# Substitutions in a minibinder against a KSB1 oxidoreductase

The target was an oxidoreductase from a candidate division KSB1 bacterium.

Target sequence: MISKSSSSMTLRQLEKNAKAFFDSGYNCAESILTAILEAFAEEIPRDVPRSASAFGGGIGGSHDGPCGALSGGVIAIGYLLGRAQPGENLAAAKAIAAKFQQRHNDFYGTTNCRELLDKFGSQEDDRKCQEMVGKMAGVLARLLQDHGLKMRR

Starting binder sequence: MTLEEKLQNSFDFYYEGTSPLEDLKEEAKIIAEAVDELPESEAIEQIREYGRNGEYDLMASAFADVAEEEL

Here is the predicted structure of the unmutated complex.
Amino acid sequence: MISKSSSSMTLRQLEKNAKAFFDSGYNCAESILTAILEAFAEEIPRDVPRSASAFGGGIGGSHDGPCGALSGGVIAIGYLLGRAQPGENLAAAKAIAAKFQQRHNDFYGTTNCRELLDKFGSQEDDRKCQEMVGKMAGVLARLLQDHGLKMRR
Amino acid sequence: MTLEEKLQNSFDFYYEGTSPLEDLKEEAKIIAEAVDELPESEAIEQIREYGRNGEYDLMASAFADVAEEEL
Repeated sequence: MISKSSSSMTLRQLEKNAKAFFDSGYNCAESILTAILEAFAEEIPRDVPRSASAFGGGIGGSHDGPCGALSGGVIAIGYLLGRAQPGENLAAAKAIAAKFQQRHNDFYGTTNCRELLDKFGSQEDDRKCQEMVGKMAGVLARLLQDHGLKMRR
Repeated sequence: MTLEEKLQNSFDFYYEGTSPLEDLKEEAKIIAEAVDELPESEAIEQIREYGRNGEYDLMASAFADVAEEEL
């Protein structure tokens, strides 16, 4: 009921936050990126959704290319674990991104936007896409926690 | 399985499971057993309704909320 003042966010709350971002008008990629960075980044960047905006509906609304939940999550992994310079280590970012894509495949059978929309069929207000955004945000958060990252809020 | 084991199993399945219908049906059986061991509530009844309707993805999602609180 009443959240603990010093407790970090839970996985279920993070999923609800990602769904809420989607419901407020962000696309799939923006929603998961924002939710993950809000939970894990030391400071929440004010314009980070911009880096994901051209994803969503696959790439550019074409419905071709990756699901936005995947692409937005991969951007988040890069932000949290990426490198600033060539030569720096990328092993963790690459391993987590590969696991994240595999989890998406395992659960939905495909990472392709059009194929997912075909599997979902008609959906009221993108509800199945919204549920997928929430679930994949939680999946990524758990992968990040398993790697040793902590939610900061 | 104990109740705690069912709760943990279903919470883990939600994040690490797969979507083939047979796997979802097996998970739904575990959830159904667990909800029968928990106090009645609106959340529990909703989980049962999802199970009756074959909406196993929604059933698992709703139960993950319960599992997180109980664990």

All structures and binding effects described here came from computation, not from experiment.

## Trial 1: E16G+T18N

Binder E16, in helix 1, grazed target R103, and T18, in the following loop, grazed target D106. Replacing them with glycine and asparagine was disfavored by the calculation, so the starting sequence remained the working design. The variant could not be placed reliably on the target. Glycine may have loosened the helix, but its effect was not separated from that of T18N.

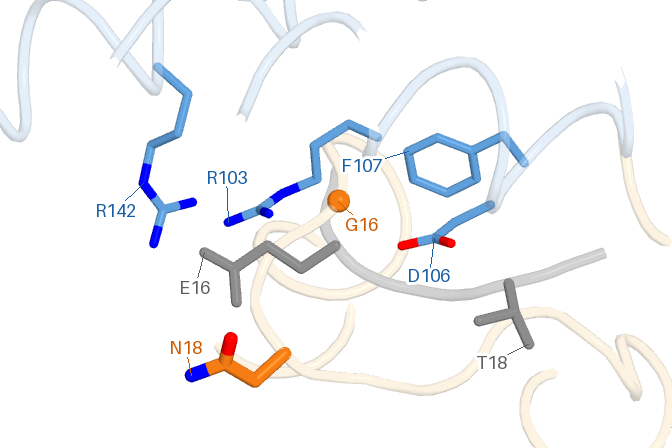
E16G+T18N, with old side chains in gray, new ones in orange, and target R103, D106, F107 and R142 in blue. In every panel, a dashed line is a polar contact in that particular model; the text follows the consensus of the predictions, so the two can differ.

## Trial 2: S19G

This substitution removed the side chain of binder loop residue S19, which lightly touched target D106 and F107. Predicted binding was essentially unchanged, and serine stayed. G19 had no stable target contact, while binder F11 and Y14 lost their packing against target R12 and E15, respectively. The serine side chain apparently contributed little in this setting.

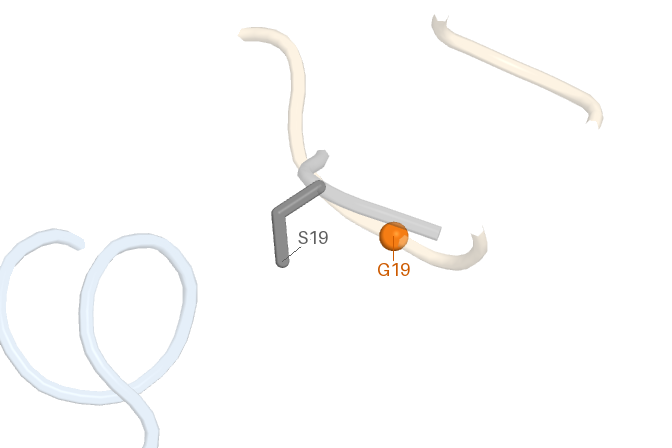
S19G, with the old binder overlaid on the new pose and no target residue near enough to draw.

## Trial 3: Y15F

Binder Y15, in helix 1, lay against target L11, G138 and R142 and hydrogen-bonded to target E15. Phenylalanine, which retains the ring without the hydroxyl, was predicted to bind worse and was not kept. No dependable pose emerged, but the hydroxyl's bond to the glutamate was the likely loss.

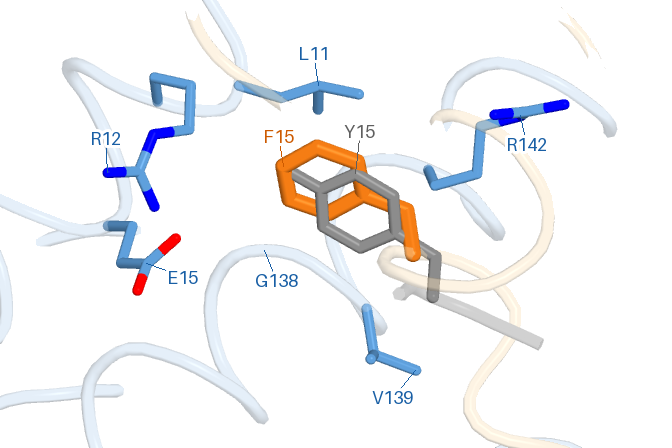
Y15F among target L11, R12, E15, G138, V139 and R142.

## Trial 4: D12P+F13E

Both substitutions fell in binder helix 1, where D12 formed a salt bridge with target R142 and F13 had no lasting target contact. The calculation strongly disfavored the pair, which was dropped. The binding mode became uncertain. Proline could have both removed the bridge and distorted the helix, while a charge replacing F13 could have disturbed the binder's own packing.

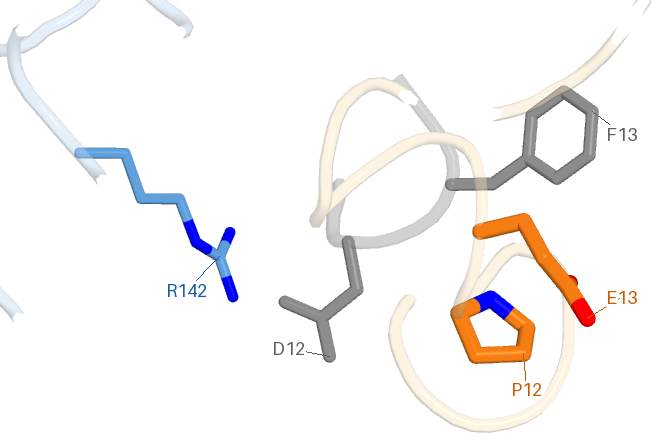
D12P+F13E overlaid on the earlier pose, beside target R142.

## Trial 5: D12W+A64Y

Aromatic residues replaced binder D12, the partner of target R142, and A64, which rested against target R12 from helix 4. This variant was predicted to bind far worse and was discarded. It had no reliable pose. Loss of the charge pair, crowding where alanine had fitted, or both could have been responsible.

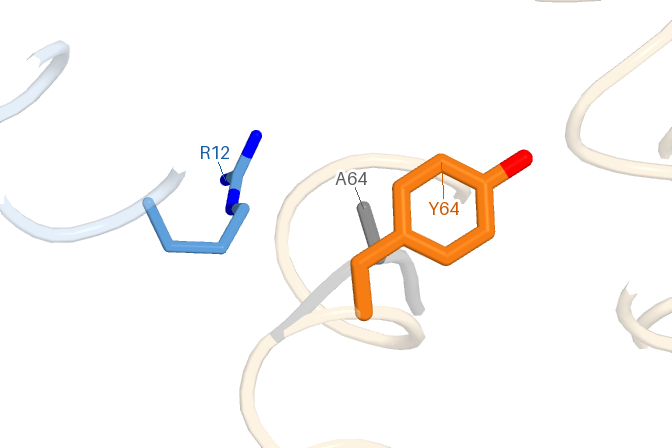
A64Y overlaid on the earlier pose, beside target R12.

## Trial 6: L58K

Binder L58, in helix 4, made no persistent contact with the target. Lysine was favored by the calculation and entered the working design. K58 did not engage the target either, and the packing of binder F11 on target R12 and binder Y14 on target E15 disappeared. The contacts did not explain the gain.

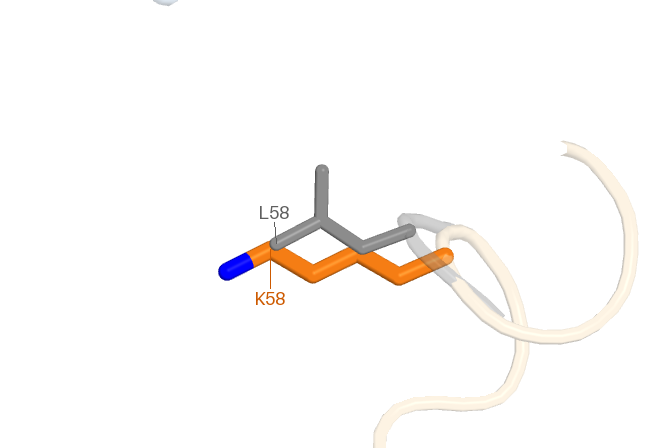
L58K, with no target residue within drawing distance.

## Trial 7: T18S+E70N

Binder loop residue T18 brushed target D106, whereas E70, in helix 4, had no regular target partner. The pair was predicted to bind better, and both substitutions were carried forward. S18 now packed against D106, while N70 remained unengaged. Losing threonine's methyl group may have let the loop settle closer, although removing the charge at position 70 could also have helped.

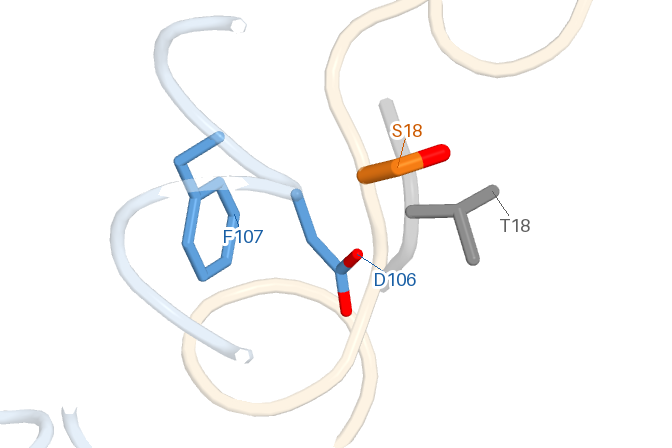
T18S beside target D106 and F107.

## Trial 8: Q46E+R52E

Glutamates replaced binder Q46 and R52, helix 3 residues without stable target contacts. The calculation showed no clear preference, and the working design stood. Neither glutamate found a target partner, which probably explained why the shift in charge was tolerated.

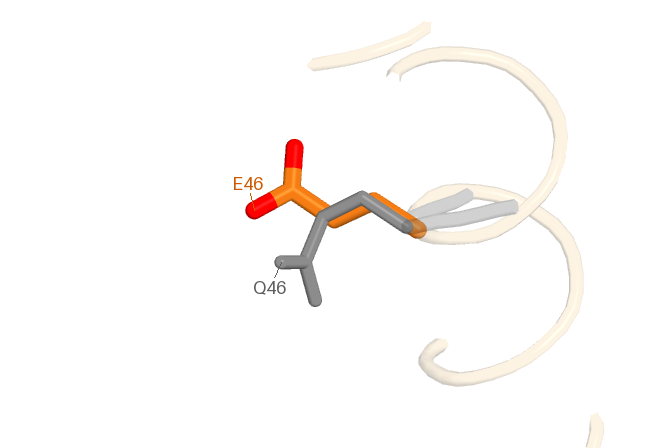
Q46E, with no target residue close enough to show.

## Trial 9: E4Q+S61D

Binder E4, in helix 1, had no consistent target contact, while S61, in helix 4, hydrogen-bonded to target R12 through both backbone and side chain. Predicted binding stayed about level, so neither substitution was adopted. Q4 remained unengaged. D61 kept the backbone bond and formed a salt bridge with R12, but also approached target E15, whose like charge may have offset the attraction.

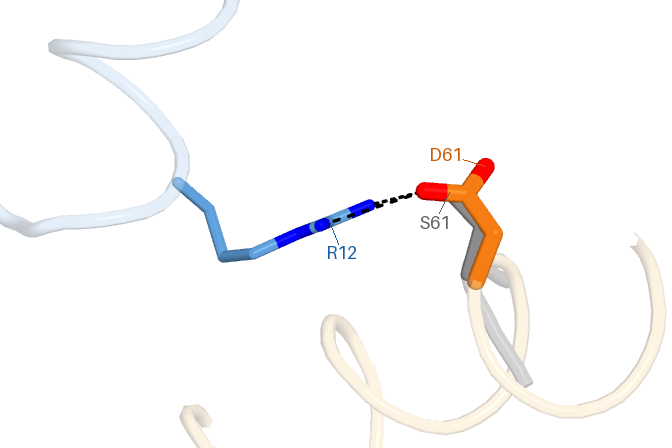
S61D beside target R12.

## Trial 10: S61D

Here aspartate alone replaced binder S61, the hydrogen-bond partner of target R12. It was neither favored nor disfavored, and serine was retained. The same salt bridge and proximity to target E15 appeared, suggesting that E4Q had not masked a benefit. A new charge responds to all its neighbors, so a salt bridge need not improve on a neutral hydrogen bond.

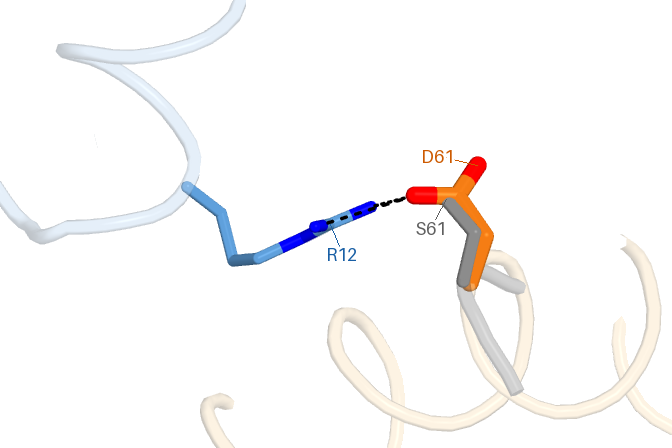
The single substitution S61D, with target R12.

## Trial 11: N9H+D23E

Neither binder N9, in helix 1, nor D23, in helix 2, steadily touched the target. Histidine and glutamate left predicted binding much the same and were not kept. They formed no lasting contacts either, consistent with tolerant positions outside the interface.

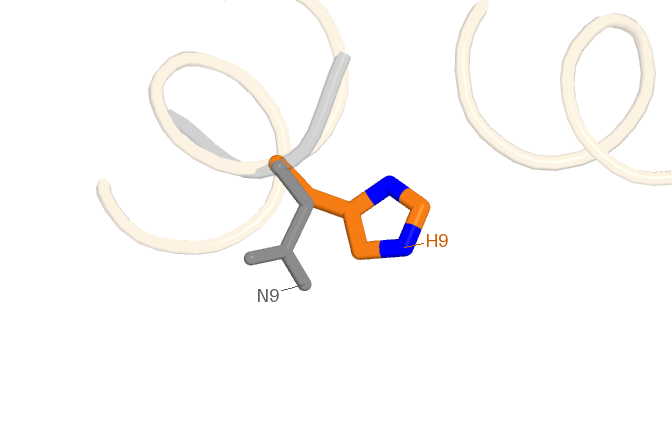
N9H, with no target residue near enough to appear.

## Trial 12: L7I+S61D

Binder L7, in helix 1, had no stable target contact, and S61 hydrogen-bonded to target R12. Changing both made little difference to the calculation, so the working design was unchanged. I7 stayed unengaged, and D61 again bridged to R12 near target E15. Binder S19 gained hydrogen bonds to the backbones of target D106 and F107 and packed against F107, yet these additions brought no net predicted benefit.

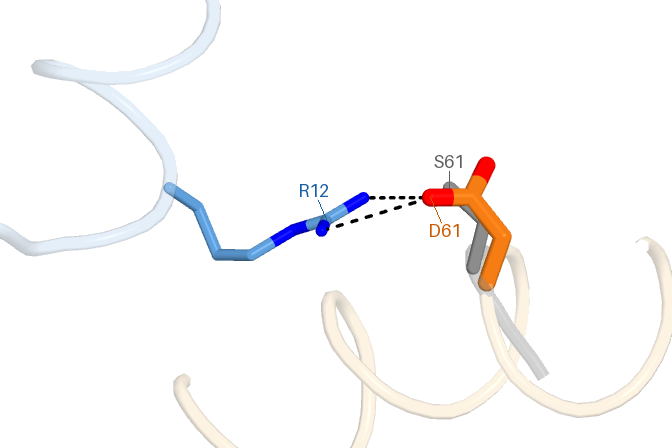
S61D from L7I+S61D, with target R12.

## Trial 13: L7I+S19G

This trial altered binder L7, which lacked a target partner, and S19, which skimmed target D106 and F107. The combination was predicted to bind much worse and was rejected. No trustworthy pose was available to explain why. Each substitution had been tolerated in another setting, so perhaps a β-branched helix residue and a more flexible loop were costly together.

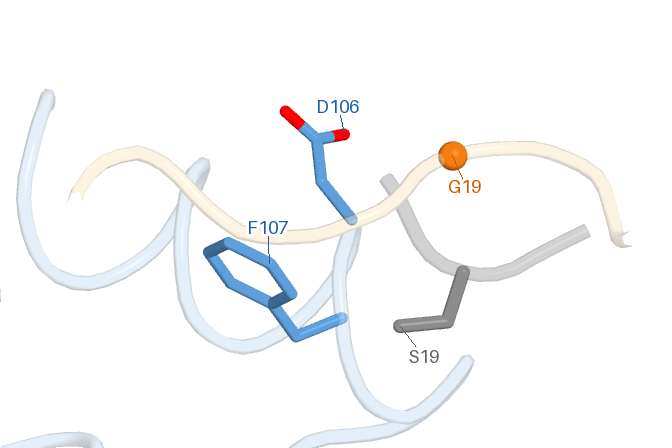
S19G overlaid on the earlier pose, with target D106 and F107.

## Trial 14: E16A+E68N

In the working design, binder E16 now formed a salt bridge with target R142, though near the like-charged target D146. Binder E68, in helix 4, packed against target T10 and R12 and hydrogen-bonded to T10 and the backbone of target L11 and R12. The substitutions were heavily disfavored and set aside. The pose was uncertain, but alanine could not preserve the bridge, and the shorter, neutral asparagine probably suited the backbone at the start of the target helix less well. Either loss could have dominated.

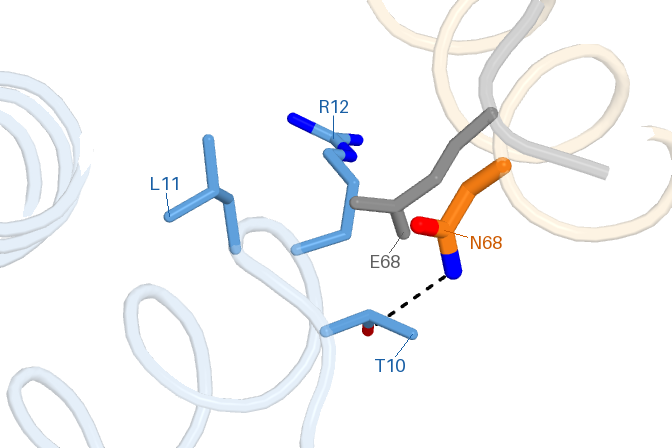
E68N with target T10, L11 and R12.

## Trial 15: Y15N

Binder Y15 nestled against target L11, E15, G138, V139 and R142, still hydrogen-bonding to E15. With asparagine, predicted binding was far worse, so tyrosine stayed. The variant had no convincing pose. Asparagine was probably too small and polar to cover this patch, and together with Y15F the result suggested that both ring and hydroxyl mattered.

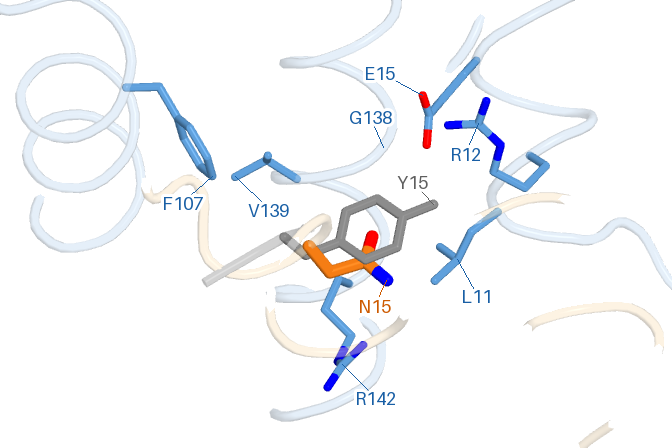
Y15N overlaid on the earlier pose, with target L11, R12, E15, F107, G138, V139 and R142.

## Trial 16: S19G+P20K

In the binder loop, S19 made only glancing contact with target D106 and F107, and P20 had no steady target partner. The calculation strongly favored the pair, and both joined the working design. The G19 backbone hydrogen-bonded to that of D106, and binder E16 gained packing against target R103, while K20 remained unengaged. Glycine's flexibility and the removal of a rigid proline may together have let the loop fit the target, but P20K was never tested alone.

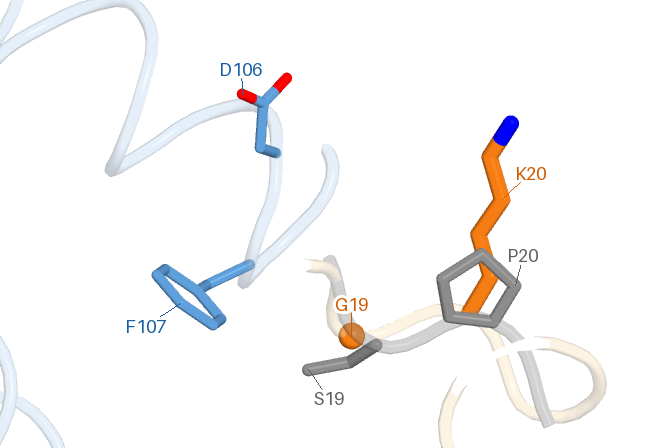
S19G+P20K with target D106 and F107.

## The final design

The best design carried T18S+S19G+P20K+L58K+E70N. It had a confidently modelled interface and was predicted to bind far better than the start.

Final binder sequence: MTLEEKLQNSFDFYYEGSGKLEDLKEEAKIIAEAVDELPESEAIEQIREYGRNGEYDKMASAFADVAEENL

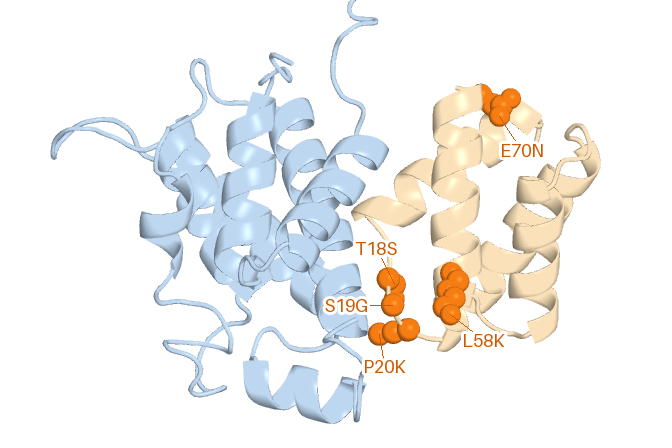
The final complex, with the target in pale blue, the binder in pale orange and side chains that differ from the start as orange spheres.

## What the predictions favored against this target

In binder helix 1, the predictions favored tyrosine at position 15, with its ring against target L11, G138, V139 and R142 and its hydroxyl bonded to target E15. Acidic binder residues 12 and 16 paired with target R142. Aromatic binder F11 covered target L11, and binder Y14 engaged target R12, E15 and K135, although neither was varied.

Binder helix 4 surrounded target R12 with a hydrogen-bonding residue at 61 (serine or aspartate), a small alanine at 64, an aspartate at 65 that was never varied, and a glutamate at 68 that also reached target T10 and the adjacent backbone. Near target D106, the favored binder loop had small residues at 18 and 19, with lysine replacing proline at 20. Binder K58 was also favored, without an evident contact.

The calculations argued against removing the ring or hydroxyl of binder Y15. Paired substitutions gave less specific warnings against proline or glycine in helix 1, bulky residues at 12 and 64, loss of the acids at 16 and 68, and L7I combined with S19G.